# Charge and shape at the surface of gp36

The Mu-like prophage protein gp36 from Cardiobacteriaceae presents a mostly helical site where arginines lie among nonpolar side chains. A binder has to cover the greasy surface without stripping water from charges that find no partner.

Target sequence: MNYCTARDLIAHANRASLITQLAGNDYGALPAPAATLDYFETGNAAPGYEDTLAALKARTEQAITLASGDIDGYLALLPGLQLPPQTLHAACMDMALFRLCERLEEESVIKQLNDSRHAYFNRLITGRAAVKNNPGYGSAQTTAPAAVFTDEQLRGY

Starting design, an 89-residue minibinder: GFYDFDAKDYFKKVDAIEDKLEDLAKDKNKKSAEFKKNADKLEVQADKLFDDFDDYYLANPDDFDDEDDLDKIFKNQDRILDLFVKLIL

Structure prediction before any mutation:
């Protein structure tokens, strides 16, 4: 299941002024951001940009598929939990943006936001394990994370 | 930039959501449909606030040279997430 759309993701990238940076050396230049967004909205490619836009759309769809696969992997460890669709959509938007922009994200905001979304799901998994070990659930539970130990949950700001 | 981030307004809204989550966490009937509806509503409100921050931060990474505001934002997000973990178990 995909938790966001290519249209939403490219709009997300546009709000961050990232569209012009999404052109790859192998794909040639993209048209202006407005024409790129129009392609994702309508399927109409600006003349001369048909291959570049199709390649970007394929990259965008692959990023969404991979991010959604990560979310599915987390949710498989949380059976019976029903998160709001908006929560899953927002997580997918940041996680897919990271996959779409991997060459741009060395110590970047994109990577930091992606890591925060992964940390969210790992917190749910750890909290689920804490409840199973203490059916009365309260502040008395101090059990370590139940799943594979993850360092991204050590944000002690 | 085109959109300005108002940190004081952000923290005011986060604090209001946190207060409501703490009150909801004291509800005895955590299996009810009304509890779930209220928890989901607060999570959607928090998600929108976090998304507005994400959009602004992505567009304006240099606006956060004062690390104190970033630290406060991430600490508040962590507290909100911890409350949601307690509510949805």
């Amino acid at each position: 299941m995909n938790y966001c759309t290519a249209r939403d993701l490219i709009a997300h990238a546009n709000r961050a002024s990232l569209i012009t940076q999404l052109a790859g050396n192998d794909y040639g230049a993209l048209p202006a951001p407005a024409a790129t967004l129009d392609y994702f909205e309508t399927g109409n490619a600006a003349p001369g940009y048909e291959d570049t836009l199709a390649a970007l759309k394929a990259r965008t769809e692959q990023a969404i598929t991979l991010a959604s696969g990560d979310i599915d992997g987390y949710l498989a460890l949380l059976p019976g939990l029903q998160l709001p669709p908006q929560t899953l959509h927002a997580a997918c938007m940041d996680m897919a943006l990271f996959r779409l922009c991997e060459r741009l994200e060395e110590e970047s905001v994109i990577k930091q936001l992606n890591d925060s979304r992964h940390a969210y799901f790992n917190r749910l998994i750890t909290g689920r394990a804490a409840v199973k070990n203490n059916p009365g659930y309260g502040s008395a539970q101090t059990t370590a994370p139940a799943a594979v130990f993850t360092d991204e949950q050590l944000r002690g700001y | 930039g085109f959109y300005d981030f108002d940190a004081k307004d952000y923290f005011k809204k986060v604090d209001a959501i946190e207060d409501k989550l703490e009150d909801l966490a004291k509800d005895k009937n955590k299996k009810s449909a009304e509890f779930k509806k209220n928890a989901d509503k607060l999570e959607v409100q928090a998600d929108k606030l976090f998304d507005d921050f994400d959009d602004y931060y992505l567009a304006n990474p240099d606006d956060f040279d004062d690390e104190d505001d970033l630290d406060k934002i991430f600490k508040n997000q962590d507290r909100i997430l911890d409350l949601f973990v307690k509510l949805i178990l």

All structures here are modelled, so every effect on binding is a prediction, not a measurement. Each trial makes one replacement in the template, the best binder so far, which changes only where stated.

## Trial 1: p.Val44Glu

Val44, in the binder's second helix, grazes target Pro84. With glutamate here, the design is expected to be a weaker binder. The model finds no reliable bound arrangement, so any explanation is tentative, but a charge may be unwelcome beside the nonpolar proline ring.

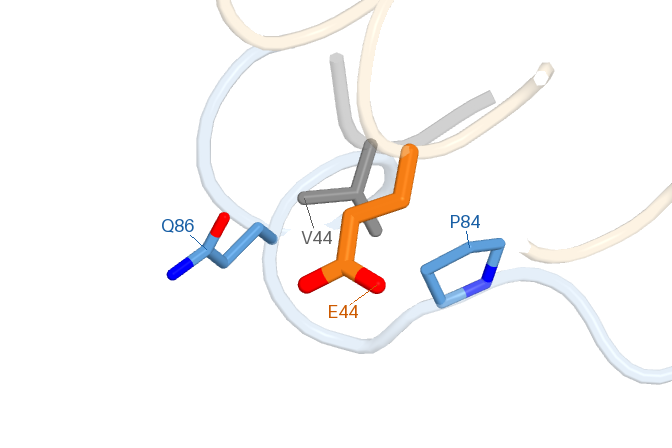
Binder p.Val44Glu near target Pro84 and Gln86, with the old side chain gray, the new one orange and target residues blue. Dashes in these pictures mark polar contacts in a single prediction; the description keeps to bonds found in a majority of the models.

## Trial 2: p.Gln77Arg

Gln77, in the binder's fourth helix, has no consistent contact with the target. Predicted binding is essentially unchanged by arginine. In a shifted pose, it hydrogen-bonds to target Ser116 but also approaches the positive Arg117, and the two effects may cancel.

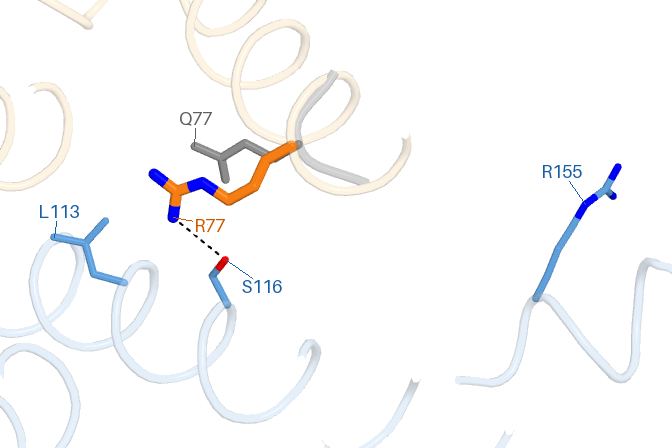
Binder p.Gln77Arg with target Leu113, Ser116 and Arg155.

## Trial 3: p.Lys75Glu

Lys75, in the same binder helix, also lacks a lasting target partner. Reversing its charge has a neutral predicted effect. Glutamate finds no partner either, which probably explains the indifference, although the pose moves and binder Leu58 and Leu89 reach target Ala16 and Leu81, respectively.

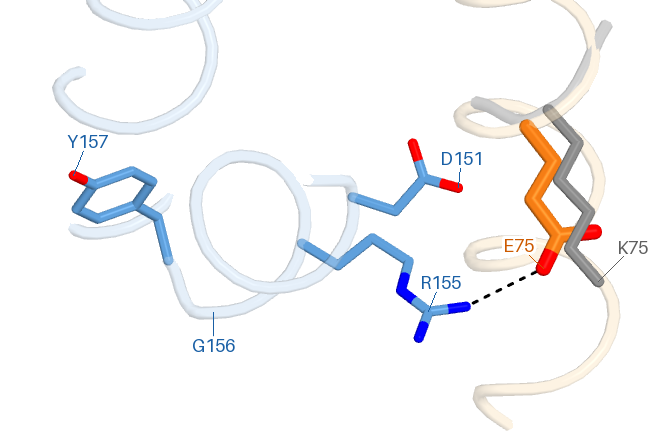
Binder p.Lys75Glu with target Asp151, Arg155 and Tyr157.

## Trial 4: p.Val85His

Binder Val85, late in the fourth helix, rests against target Arg123 and Leu124. Histidine is predicted to destabilize the complex. No dependable pose emerges, so one can only suggest that a larger, polar ring fits poorly where valine meets the leucine.

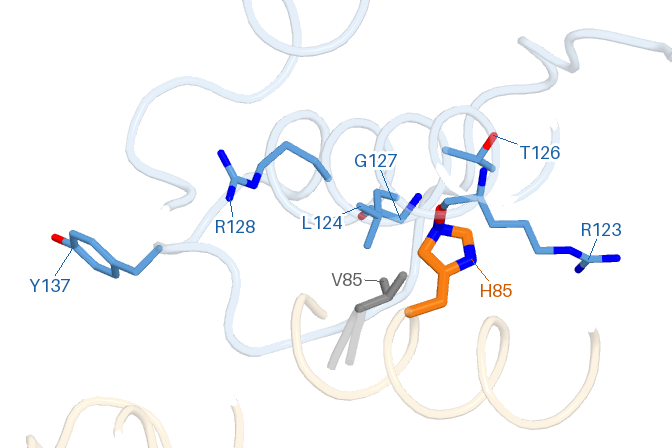
Binder p.Val85His with target Arg123, Leu124, Gly127 and Arg128.

## Trial 5: p.Lys75Asn

Binder Lys75, with no persistent target contact, now becomes a neutral amide. Predicted binding stays about level. Asparagine also remains unengaged, while a shift brings binder Leu58 to target Ala16 and loosens binder Asp78 from target Arg123. Charge at position 75 seems to matter little.

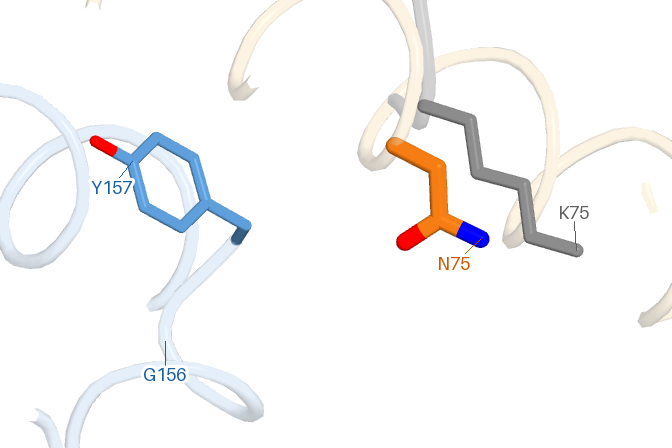
Binder p.Lys75Asn with target Gly156 and Tyr157.

## Trial 6: p.Phe74Tyr

Phe74, in the binder's fourth helix, lies against target Gln112. Adding a hydroxyl is predicted to leave binding much as it was. Tyrosine keeps that contact in an adjusted pose, suggesting that the shared ring does the work.

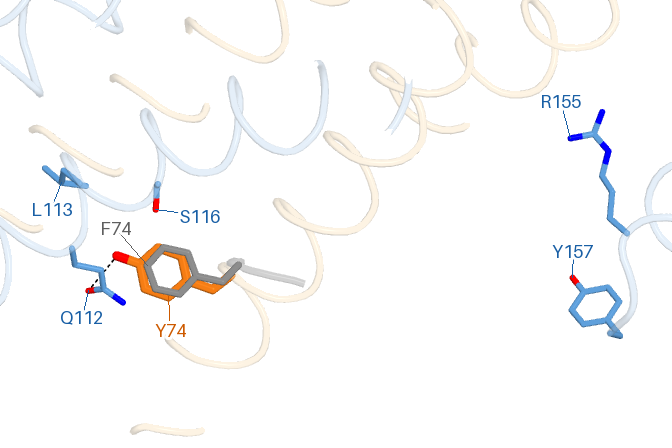
Binder p.Phe74Tyr with target Gln112, Leu113 and Ser116.

## Trial 7: p.Leu58Phe

Leu58, in the binder's second helix, sits in a hydrophobic patch formed by target Leu97, Val109, Ile110 and Leu113. The phenylalanine variant is predicted to bind more tightly and becomes the template.

The ring gives up Leu97, keeps the other three and reaches target Ala16, plausibly spanning the patch better. The pose also shifts: target Arg117 exchanges its salt bridges with binder Asp51 and Asp54 for one with Asp47, so the gain may not be purely local.

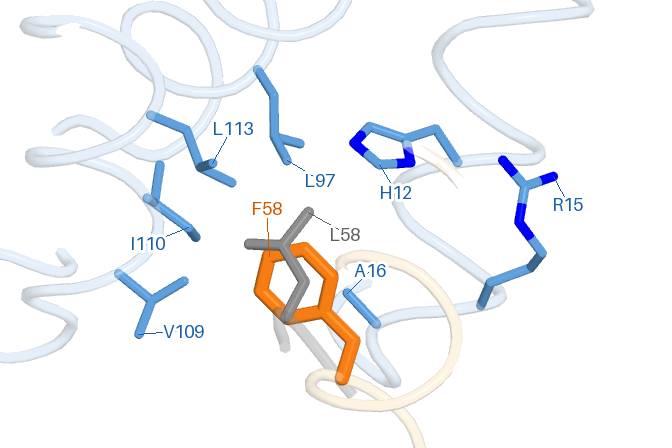
Binder p.Leu58Phe with target Ala16, Leu97, Val109, Ile110 and Leu113.

## Trial 8: p.Asp54Tyr

Binder Asp54, one turn from Phe58, touches target Leu113 and lies close to the like charge of target Asp94. With tyrosine, predicted binding is greatly improved, and the replacement is carried forward.

Tyr54 contacts target His12, Ala16, Leu97 and Leu113 and hydrogen-bonds to the His12 backbone. As the binder resettles, its Asp51 pairs with target Arg15. The likely benefit combines relief of repulsion with a ring that covers nonpolar surface while its hydroxyl finds a partner.

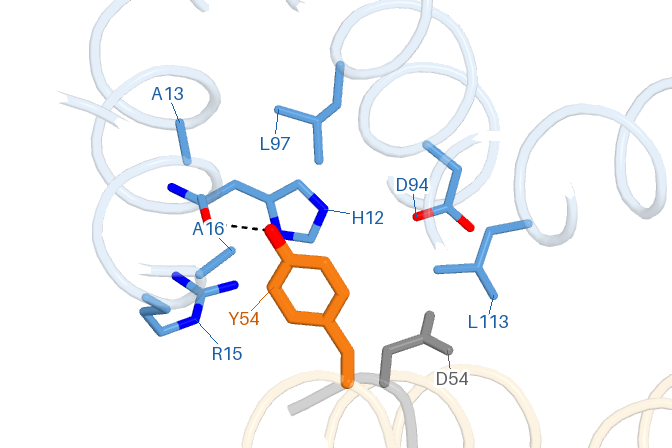
Binder p.Asp54Tyr with target His12, Ala16, Asp94, Leu97 and Leu113.

## Trial 9: p.Phe58Leu

Binder Phe58 now contacts target Ala16, Glu107, Val109 and Ile110. Restoring leucine gives a design expected to be a much weaker binder.

Leucine retains only Ala16 and Ile110. Binder Tyr54 loses its hold on target His12, while binder Asp51 leaves target Arg15 and approaches Asp94. The larger ring appears to support the pose that lets Tyr54 engage.

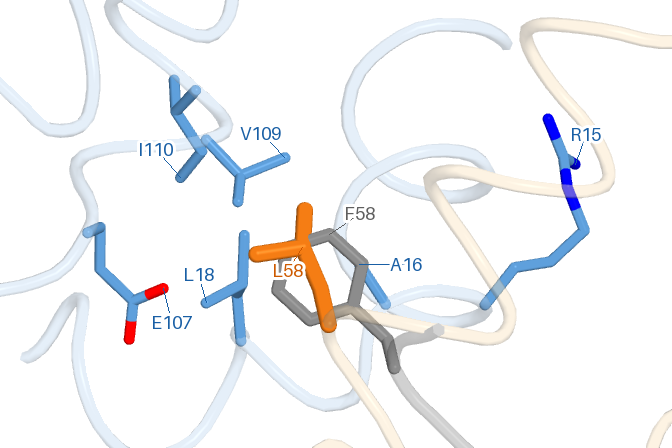
Binder p.Phe58Leu with target Ala16, Glu107, Val109 and Ile110.

## Trial 10: p.Leu89Glu

Leu89, the binder's last residue, lies outside the helix against target Gly127 and Arg128. The predicted effect of glutamate is negative. It only brushes target Val131 and forms no salt bridge with Arg128. Lost nonpolar contact probably outweighs a new pairing between binder Asp82 and target Arg123.

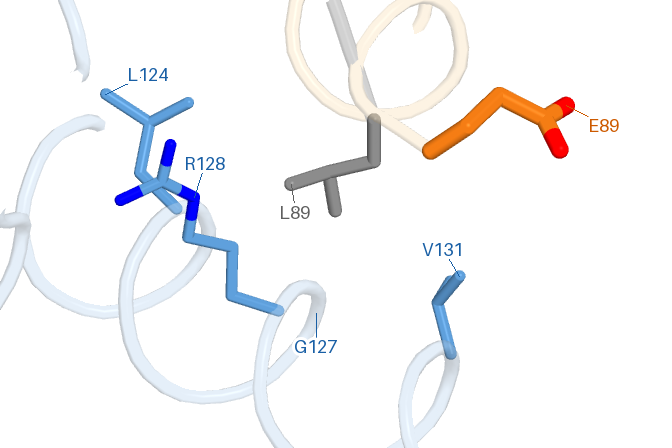
Binder p.Leu89Glu with target Gly127, Arg128 and Val131.

## Trial 11: p.Phe74Gln

In the current template, binder Phe74 covers target Val109, Gln112 and Leu113. The glutamine variant is predicted to bind far more weakly. The amide hydrogen-bonds to Gln112 but abandons both hydrophobic neighbors, and binder Tyr54 slips off target His12. One polar bond seems a poor substitute for the ring's broad contact.

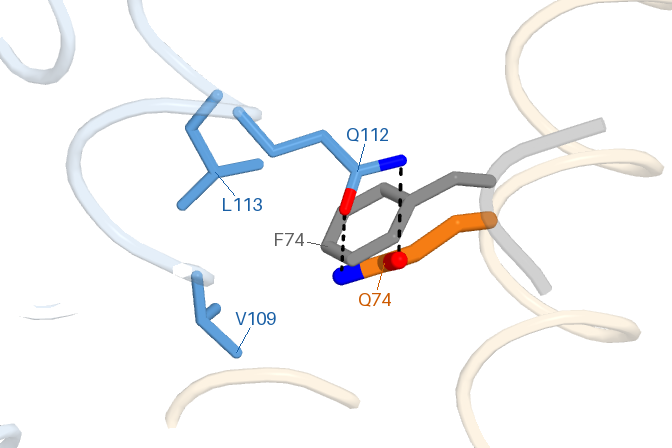
Binder p.Phe74Gln with target Val109, Gln112 and Leu113.

## Trial 12: p.Phe74Glu

The same binder ring, spanning target Val109, Gln112 and Leu113, is exchanged for an acid. This is predicted to destabilize the complex severely. Glutamate touches only Gln112, and binder Leu70 loses target Val109. Since neutral glutamine fares similarly, the missing ring is a likelier cause than charge alone.

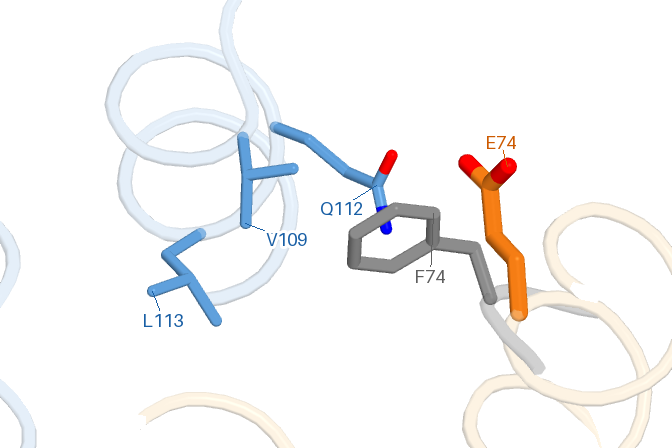
Binder p.Phe74Glu with target Val109, Gln112 and Leu113.

## Trial 13: p.Asp55Trp

Asp55, in the binder's second helix, forms a salt bridge with target Arg15. With tryptophan, predicted binding is sharply reduced.

The indole contacts target His12, Arg15, Ala16 and Leu97, but the salt bridge is gone. Binder Tyr54 loses its backbone hydrogen bond, and binder Asp47 lets go of target Thr87 and Ala90. The added bulk apparently displaces more useful interactions than it makes.

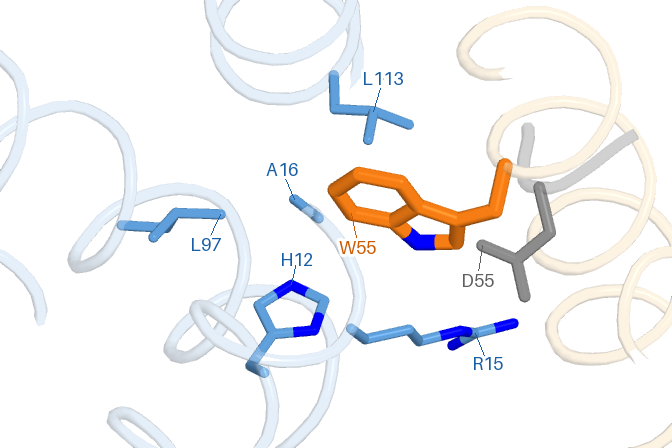
Binder p.Asp55Trp with target His12, Arg15, Ala16 and Leu97, with the old binder laid onto the new pose.

## Trial 14: p.Phe84Leu

Phe84, in the binder's fourth helix, makes only glancing contact with target Tyr120. Leucine is predicted to stabilize the complex and joins the template.

Leu84 has no consistent target contact, so direct interactions do not explain the gain. The helix may seat differently: binder Asp78 trades a hydrogen bond to target Ser116 for a salt bridge with Arg123, and binder Asp47 settles against target Thr87.

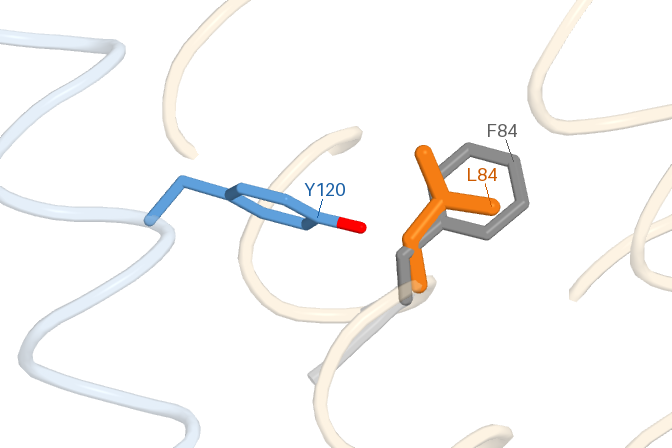
Binder p.Phe84Leu with target Tyr120.

## Trial 15: p.Asp55Trp

Binder Asp55 still pairs with target Arg15 when tryptophan is tried in the Leu84 template. The predicted effect is strongly negative. The ring meets target His12, Arg15 and Ala16, while binder Asp47 again loses target Thr87 and Ala90. The repetition suggests that a small acid suits this position better than a bulky aromatic.

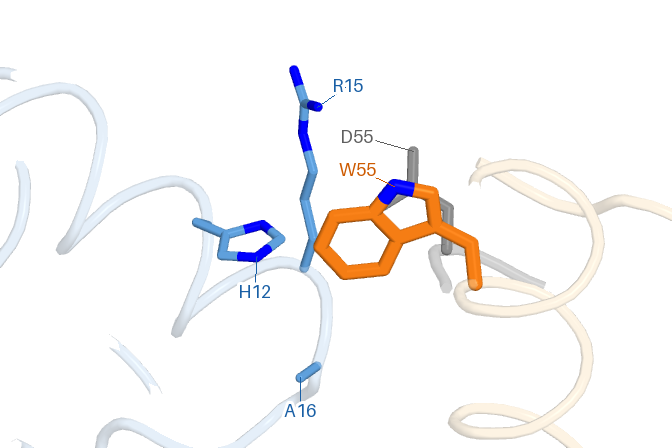
Binder p.Asp55Trp with target His12, Arg15 and Ala16.

## Trial 16: p.Tyr54Ile

Binder Tyr54 contacts target His12, Ala16 and Leu97 and bonds to the His12 backbone. The isoleucine variant is expected to be a weaker binder. It reaches only target Leu113, and the shift brings binder Asp51 near target Asp94. Isoleucine is also uncharged, so tyrosine's advantage probably includes its reach and hydrogen bond.

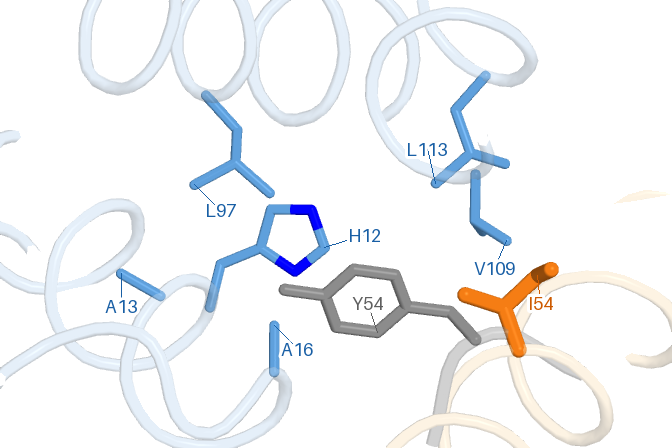
Binder p.Tyr54Ile with target His12, Ala16, Leu97 and Leu113.

## Trial 17: p.Glu43Gln

Glu43, in the binder's second helix, leans on target Pro84 and Thr87 and hydrogen-bonds to Tyr120. Predicted binding is practically unchanged with glutamine. The amide preserves these interactions and adds packing against Tyr120, so the charge appears dispensable.

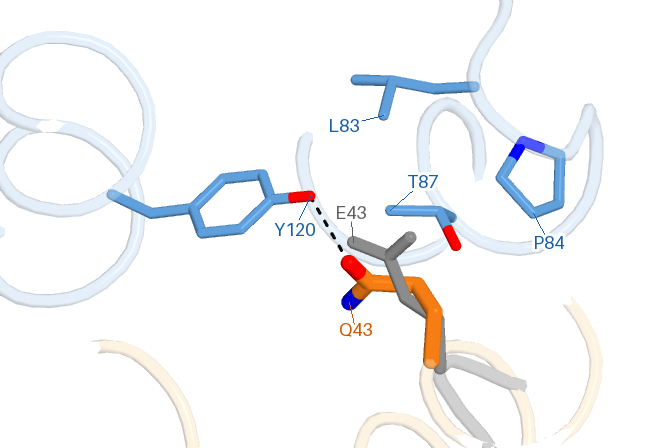
Binder p.Glu43Gln with target Pro84, Thr87 and Tyr120.

## Trial 18: p.Val44Ile

Binder Val44 now rests against target Pro84 and Gln86. Isoleucine is predicted to bind about as tightly. It keeps both contacts, and its extra carbon finds no new partner. Unlike glutamate, it preserves the branched, nonpolar character that this position seems to prefer.

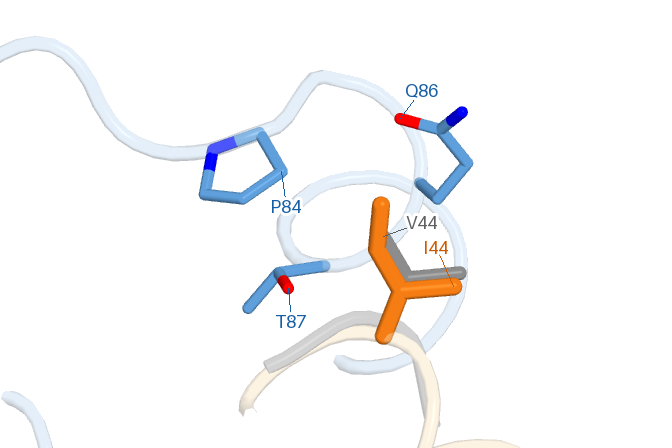
Binder p.Val44Ile with target Pro84, Gln86 and Thr87.

## The resulting design

The best design, from trial 14, carries p.Leu58Phe, p.Asp54Tyr and p.Phe84Leu. It is predicted to bind far more tightly than the starting design, and its interface is modelled with confidence.

Final sequence: GFYDFDAKDYFKKVDAIEDKLEDLAKDKNKKSAEFKKNADKLEVQADKLFDDFYDYYFANPDDFDDEDDLDKIFKNQDRILDLLVKLIL

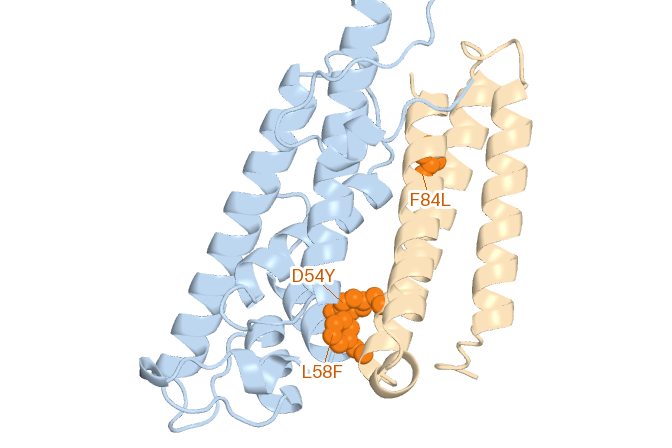
The final complex, with the target pale blue, the binder pale orange and side chains that differ from the start as orange spheres.

## What this target wants

The predictions favor three aromatic binder residues over the target's hydrophobic patch: Tyr54 reaching Leu97 and the His12 backbone, Phe58 across Ala16, Val109 and Ile110, and Phe74 over Val109, Gln112 and Leu113. Nonpolar Val44, Val85 and Leu89 extend the binder's coverage to target Pro84, Leu124 and Gly127, respectively. Leucine is favored over phenylalanine at binder position 84, apparently indirectly.

Around this core, the model pairs binder acids with target arginines: Asp51 and Asp55 with Arg15, Asp47 with Arg117, and Asp78 with Arg123. Of these acids, only Asp55 is tested by replacement. Binder positions 43, 75 and 77 tolerate the charge changes tried.

The predictions argue against an acid at binder position 54, near target Asp94, and against smaller aliphatic side chains at 54 or 58. They also disfavor glutamine or glutamate at 74, glutamate at 44 or 89, histidine at 85, and tryptophan in place of the salt bridge at 55.